Changes to a minibinder against Direct IAP-binding protein with low pI from Mirini

Target sequence: MFRALARHLCRRYPTLAFTVAFCSSSPNLKPLELKQDPAQFSHKFLIQQASSVVTSATSQLLTQSVVAIIDTVEKYRLTVLELIQLVESREQIKGGEIADELSELITGSRLKANDLKSQLLELQAFMEYVEKLVTSAAETAFLAGAEYSSTSLSERMHSAQIQVRESLKSLQNLEHDLILLQKRIIIDTEV

Starting binder sequence: SSRLLRMVMRAVARFRRYVPDGNDPAARRSLRRVFKAALEEGERTGGLSDDEIAQINDMYADIFD

Folding the sequences together gives this model.
């Protein structure tokens, strides 16, 4: 359903409008007055059109990768918060059924947090490949004379990097708080 | 005693800091668990005064009502 709507939006670039923009704006391609094939749609035009399609597909991959990272960070962040609350409660509640119940919940929350951390690490590793692809696609589109597509993709990448960085910032604070809590428990147990 | 009240106060502070709109259902469930655990442990041990119980109940109402 969502993919069908995205496809409708992606079909707004008619070939003729693209040809005119390409001929007037390419700094790295020779002007149309060069001796080209007599056909109106030269190799230059076809390469530029293909490059623009690649930037669109690459932009969608970037968007989905960022959404997956941000969603996974949010789930992991809230699980770490839950774990901090459980661990500190277990430290203050020394016995009874409540203490046993908290211990079980801590075990489950640790497993969930570990799984989400693993998922996040995999997504971050994949994002490094996506970033390389974005850089390559933007450079190729610029050289092909699809300068608007190149600039648009580069701006989306910059915005994506900021969004991911900001999403990770709040998580880092919570992870630090958990580490400090766990260190305090270990030290207090020794004495 | 003040141990359990401080536990609740720290949990509320973390919730307000890390769940700013206060609407995440899992975070709300987790915080309710802290309130329940404090009140039950206080009853088991006699470790909460009537004033401390009233404070805990007031914080609960402020967040969940």

All structures and binding effects described here came from computation, not from measurement.

1. Asp62Glu, it would seem, left predicted affinity for the target higher. Position 62, in the binder's third helix, made no lasting contact with the target as either aspartate or the longer glutamate, so the contacts did not explain the gain. Glu62 became part of the parent sequence, the best design so far.

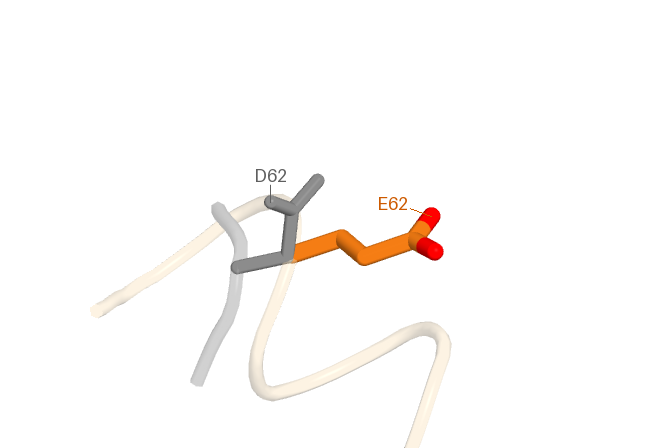
Asp62Glu, with the old side chain gray and the new one orange; target residues, blue in close-ups, are too distant to appear here. The close-ups each come from a single predicted structure, whose polar contacts are dashed; a bond that most other predictions lack is treated as absent in the text.

2. In silico, Tyr18Asp lowered affinity sharply. Tyr18, in the first helix, had rested against target Leu81, Asn173, Leu174 and Asp177, with hydrogen bonds to the target's Arg77, Asn173 and Asp177. Aspartate kept none of this, and the binder shifted, losing its bonds to target Gln85. A short acid probably suited this partly greasy, partly acidic patch poorly. Tyr18 stayed.

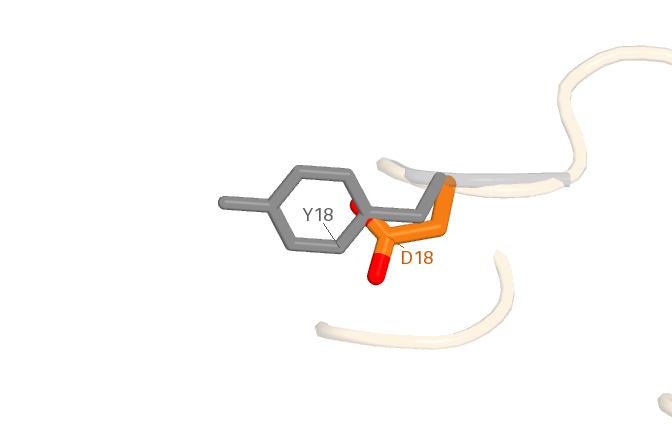
Tyr18Asp, with the old binder overlaid on the new pose and no target residue near enough to show.

3. For the variant with Arg3Glu, Arg14Pro and Ala38Gly, predicted binding deteriorated greatly. No reliable complex emerged. In the parent sequence, Arg3 had hydrogen-bonded to target Gln92 and Arg14 had formed a salt bridge with target Glu88, while Ala38, in the second helix, had no regular partner. Proline may have disrupted the first helix, but the three effects could not be separated, and all three changes were dropped.

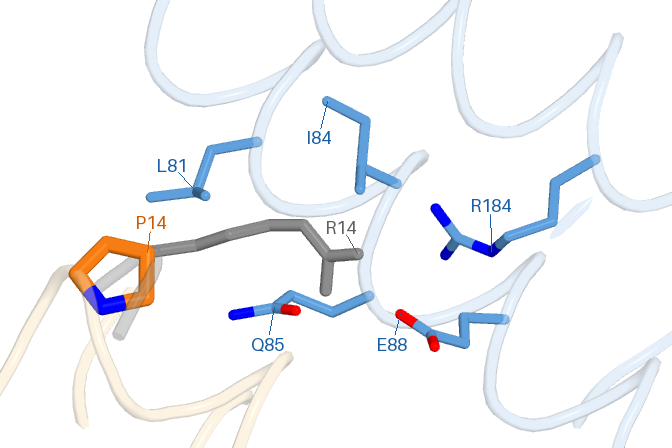
Arg14Pro, overlaid on the earlier pose beside target Leu81, Ile84, Gln85, Glu88 and Arg184.

4. Arg10Lys: a worse binder, by prediction. Arg10, in the first helix, had lain against target Glu88 and paired with its charge. Lysine instead sat near the like-charged target Arg184. Target Gln85 also lost its hydrogen bonds to binder Ala11 and Arg14 and gained one to binder Ser30. Positive charge alone was apparently not enough, perhaps because arginine's longer reach and broad tip mattered. Arg10 was retained.

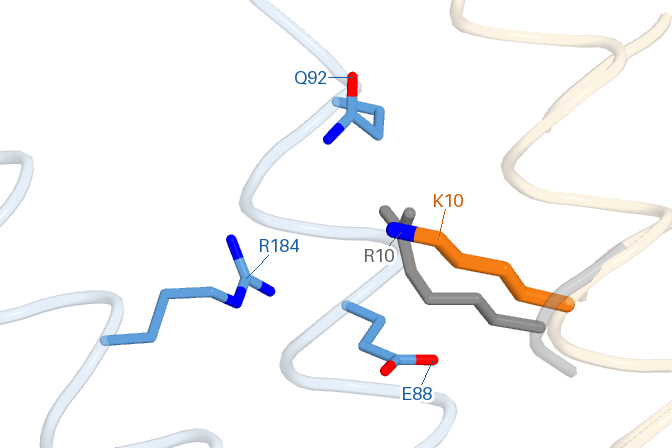
Arg10Lys with target Glu88, Gln92 and Arg184.

5. Per the model, binding after Leu4Pro and Arg10Val moved far below that of the parent sequence. Leu4 had only grazed target Gln92 and Ile93, whereas Arg10 had supplied a salt bridge to target Glu88. The binder settled in another orientation, with neither new residue engaged. The lost charge pair or a first helix weakened by proline and valine could have been responsible. Neither change was kept.

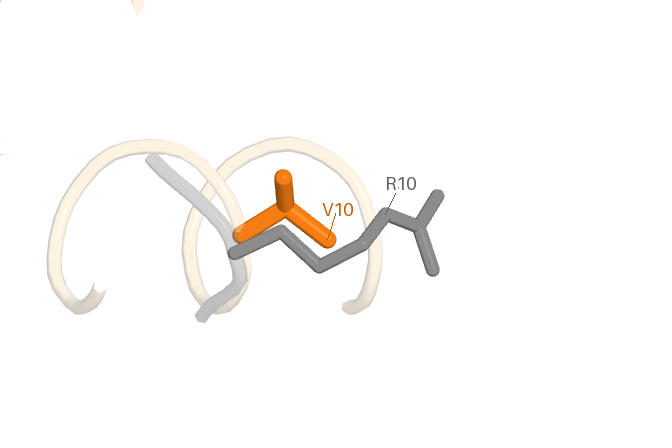
Arg10Val, with the old binder overlaid on the new pose and no target residue within range.

6. It would seem that Arg14Asn left modelled affinity much lower. Arg14 had leaned on target Ile84, hydrogen-bonded to target Gln85 and paired with target Glu88. Asparagine merely brushed the target's Leu81 and Ile84, and binder Glu40 came away from target Ile98. This lone change suggested that position 14 needed arginine's length, its charge or both, and the arginine stayed.

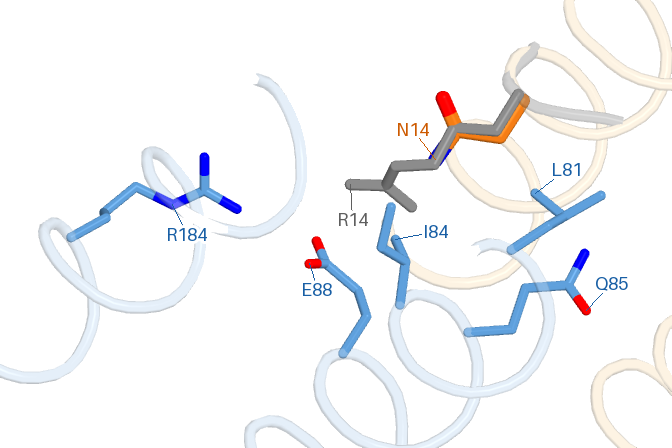
Arg14Asn with target Leu81, Ile84, Gln85, Glu88 and Arg184.

7. In silico, Ala11His caused a large drop in affinity. Ala11, in the first helix, had sat close enough to target Gln85 for a backbone hydrogen bond, and the histidine variant could not be placed with any certainty. A bulky ring plausibly did not fit where the binder and target helices met. The change was discarded.

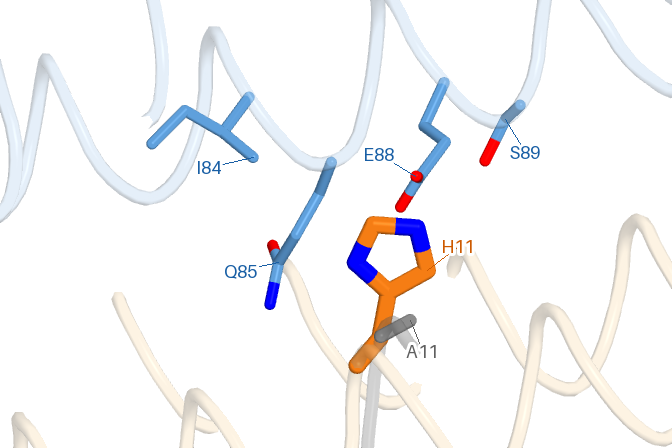
Ala11His with target Ile84, Gln85, Glu88 and Ser89.

8. For the Leu4His and Ala11Ser variant, computed binding deteriorated severely. No dependable structure showed what became of Leu4's light touch on target Gln92 and Ile93, or of Ala11's bond to target Gln85. Both changes made the first helix more polar, but this step alone could not assign the loss to either. The parent sequence stood.

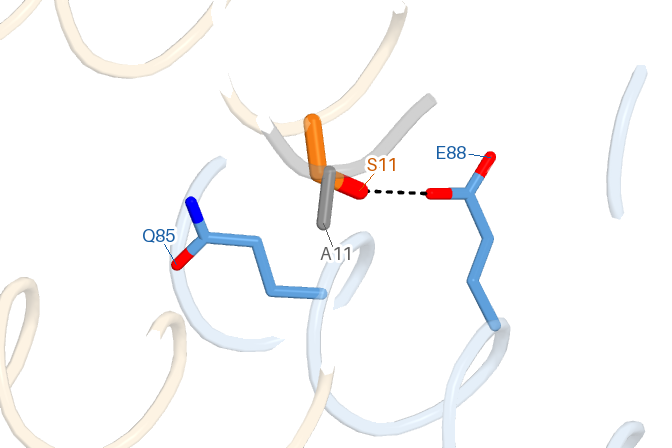
Ala11Ser with target Gln85 and Glu88.

9. Ala13Arg, Tyr18Glu and Glu62Asp: a far worse predicted binder. Its position on the target was unresolved. Binder Ala13 and Glu62 had made no stable contacts, although Glu62Asp undid the gain of step 1. Placing another acid where Tyr18 had met target Leu81, Leu174 and Asp177 was a likely contributor, given step 2, but was not tested alone. None of the three was carried forward.

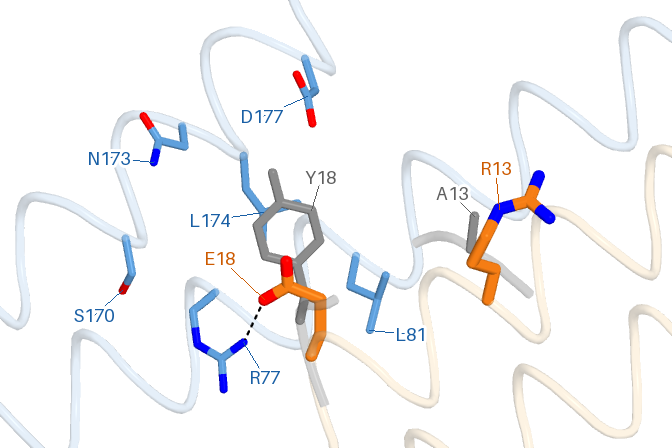
Tyr18Glu and Ala13Arg with target Arg77, Leu81, Asn173, Leu174 and Asp177.

10. Per the model, binding after Tyr18Trp and Ala27Phe moved steeply downward from the parent sequence. The variant found no convincing fit. Tryptophan kept an aromatic ring for the patch around target Leu174, but was larger and lacked tyrosine's hydroxyl. Phenylalanine added bulk in the second helix, where Ala27 had just reached target Leu78. Either might have crowded the interface, and both were rejected.

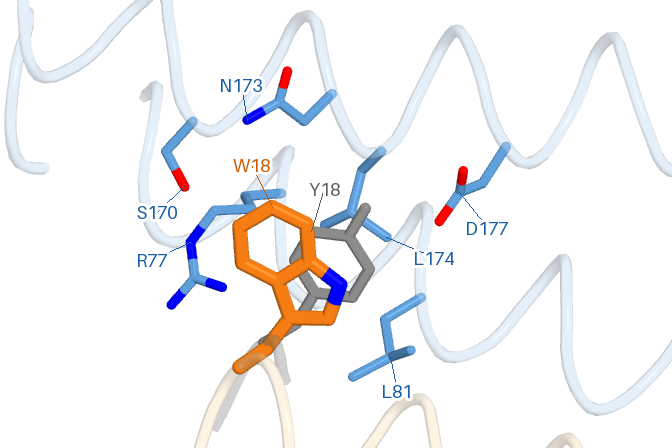
Tyr18Trp, overlaid on the earlier pose beside target Arg77, Leu81, Asn173, Leu174 and Asp177.

11. It would seem that Leu31Asp with Glu41Gln left predicted affinity far lower. Both positions lay in the second helix, where Leu31 had skimmed target Gln85 and Glu41 had rested on target Ile93. No trustworthy complex was obtained. A charge in place of leucine may have upset the binder's own hydrophobic packing, though a cost from neutralizing Glu41 could not be excluded. Neither change was adopted.

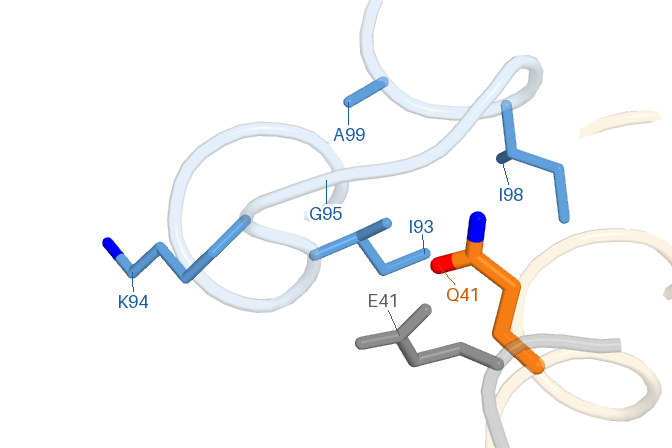
Glu41Gln, overlaid on the earlier pose beside target Ile93, Lys94, Gly95, Ile98 and Ala99.

12. In silico, Ala11Ser with Ala26Gln raised affinity. Ser11 lightly touched target Gln85 and Glu88, without alanine's backbone bond. In the second helix, Gln26 just reached the target's Leu78, Thr79, Glu82 and Lys112, where alanine had held nothing. Binder Ser30 gained contact with target Glu82 and a hydrogen bond to target Gln85, which also met binder Val34 but lost its bond to binder Arg14. Closer seating of the second helix may have explained the gain. Both changes entered the parent sequence, and the tolerance of serine here cast suspicion on Leu4His in step 8.

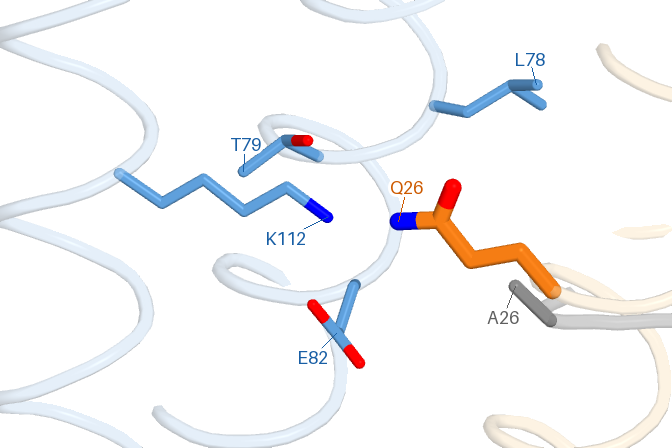
Ala26Gln with target Leu78, Thr79, Glu82 and Lys112.

13. For the Met7Leu and Tyr18Val variant, modelled binding deteriorated greatly. Leu7, in the first helix, kept methionine's contacts with target Ser89 and Gln92 and added target Glu88. Val18 lay against the target's Arg77, Leu81 and Leu174 but could not make tyrosine's hydrogen bond to target Asp177. Binder Arg33 also lost its salt bridge to target Glu82. A small hydrophobic group was perhaps no substitute for tyrosine, although Leu7 may have shared the blame. Both changes were dropped.

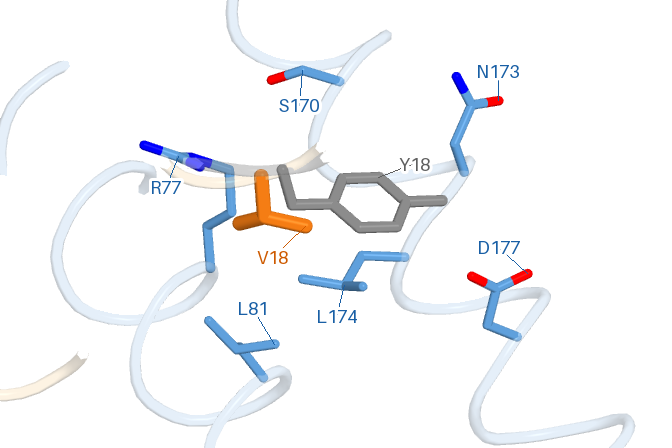
Tyr18Val with target Arg77, Leu81, Asn173, Leu174 and Asp177.

14. Met7Asn, Asp24Glu and Arg33Lys: a better binder, as computed. Asn7 hydrogen-bonded to target Ser89, which methionine had only rested against. Glu24, in the loop after the first helix, stayed on target Leu78 but approached the like-charged target Glu74. In the second helix, Lys33 paired with target Glu101 in place of Glu82 and remained against target Leu105. Binder Lys36 also engaged the target's Glu101 and Ile98, and binder Ser11 gained a backbone bond to target Gln85. Better polar pairing plausibly helped, but no single change could be credited. All three joined the parent sequence.

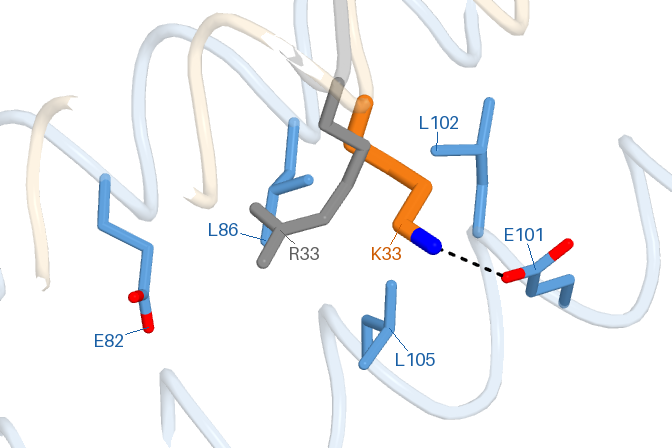
Arg33Lys with target Glu82, Leu86, Glu101, Leu102 and Leu105.

15. Per the model, binding after Arg44Asp moved neither clearly up nor down. Arg44, late in the second helix, had touched Gly95 in a target loop and hydrogen-bonded to its backbone. Aspartate gave up that contact at little apparent cost, perhaps because water could readily replace a bond at the rim of the interface. The parent sequence kept Arg44.

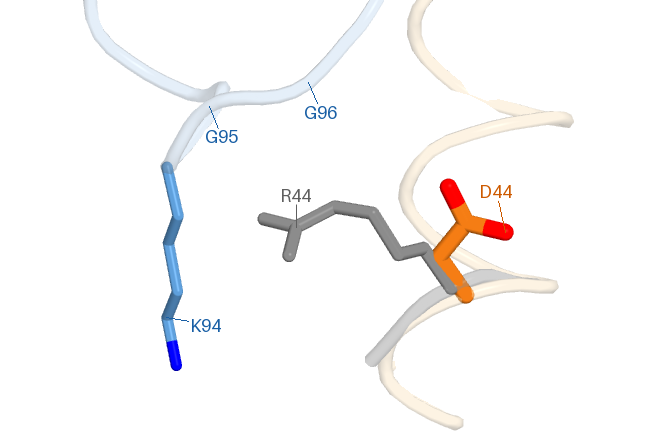
Arg44Asp with target Lys94, Gly95 and Gly96.

16. It would seem that Arg17Tyr with Tyr18Phe left computed affinity much lower. Arg17 had been only marginally in contact with target Asn173, while Tyr18 had sat on target Leu81 and Leu174. The variant docked differently, and neither new ring held the target. The missing hydroxyl may have mattered, but so may the exchange of a charge for a ring next door. Neither change was kept.

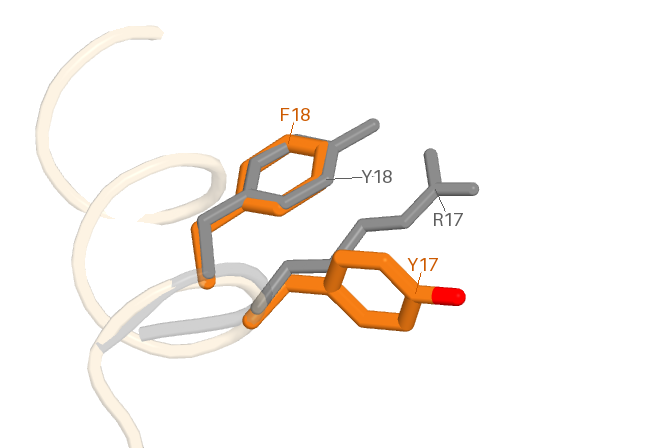
Tyr18Phe and Arg17Tyr, with the old binder overlaid on the new pose and no target residue close enough to show.

17. In silico, Gln26Ala with Arg44Tyr lowered affinity drastically. No well-defined complex remained. Gln26 had by now settled on target Leu78 and hydrogen-bonded to target Thr79, something alanine's methyl group could not do. Since Arg44's contact with target Gly95 had seemed dispensable in step 15, the loss of glutamine was a reasonable suspect, though tyrosine's bulk could also have interfered. Both changes were discarded.

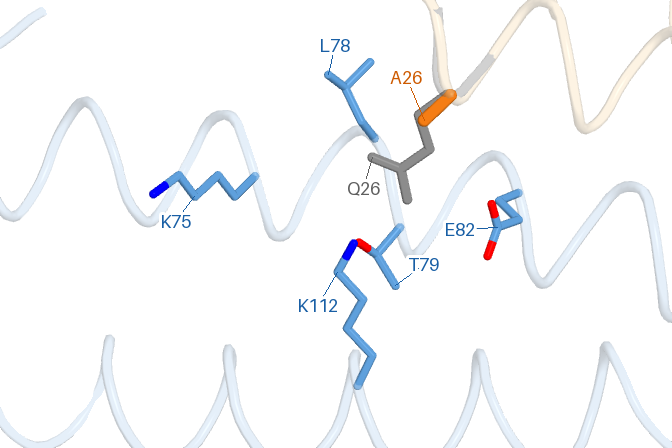
Gln26Ala, overlaid on the earlier pose beside target Lys75, Leu78, Thr79, Glu82 and Lys112.

18. For the Gln26Glu and Lys33Arg variant, predicted binding deteriorated sharply. The binder took up a different position, with Glu26 off target Leu78 and Thr79, and Arg33 against target Val191 instead of Glu101 and Leu105. Arginine had served at position 33 in earlier parent sequences, so repulsion between binder Glu26 and target Glu82 was a plausible, unproven cause. The parent sequence was left as it was.

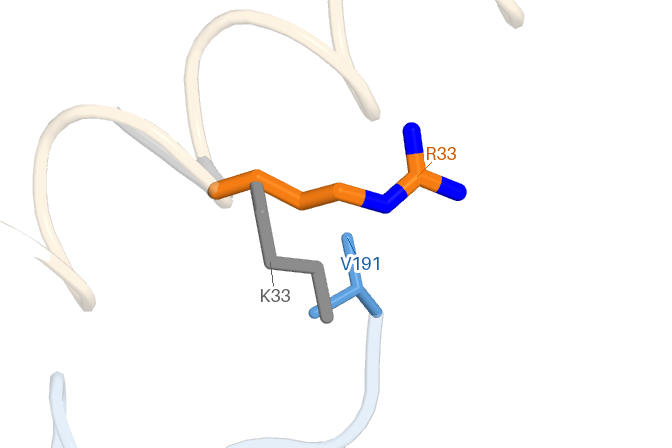
Lys33Arg with target Val191, the old binder overlaid on the new pose.

The best design overall was that of step 14, which carried Met7Asn, Ala11Ser, Asp24Glu, Ala26Gln, Arg33Lys and Asp62Glu and was predicted to bind far better than the starting binder.

Final binder sequence: SSRLLRNVMRSVARFRRYVPDGNEPQARRSLRKVFKAALEEGERTGGLSDDEIAQINDMYAEIFD

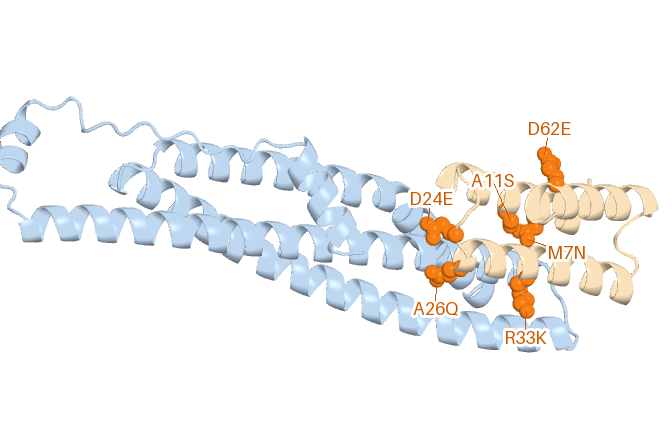
The whole final complex, with the target pale blue, the binder pale orange and side chains that differ from the start as orange spheres.

On the binder's first helix, the predictions favored arginines at positions 10 and 14, both paired with target Glu88, and tyrosine at 18, against target Leu81 and Leu174. Single changes supported each of these. They also favored a small residue, alanine or serine, at 11 beside target Gln85.

Evidence for the rest of the interface came from combined changes. The favored binder had an asparagine at 7 bonding to target Ser89, a neutral glutamine at 26 reaching target Leu78 and Thr79, and lysines at 33 and 36 facing target Glu101, with its Ser30 and Val34 flanking target Gln85. Position 44 tolerated aspartate, and glutamate was preferred at 62 for no visible reason. The predictions went against variants with proline in the first helix, bulk at 11, a shortened side chain at 14 or any tested replacement for Tyr18. With the cause less certain, they also went against those with histidine at 4 or an acid at 26 or 31.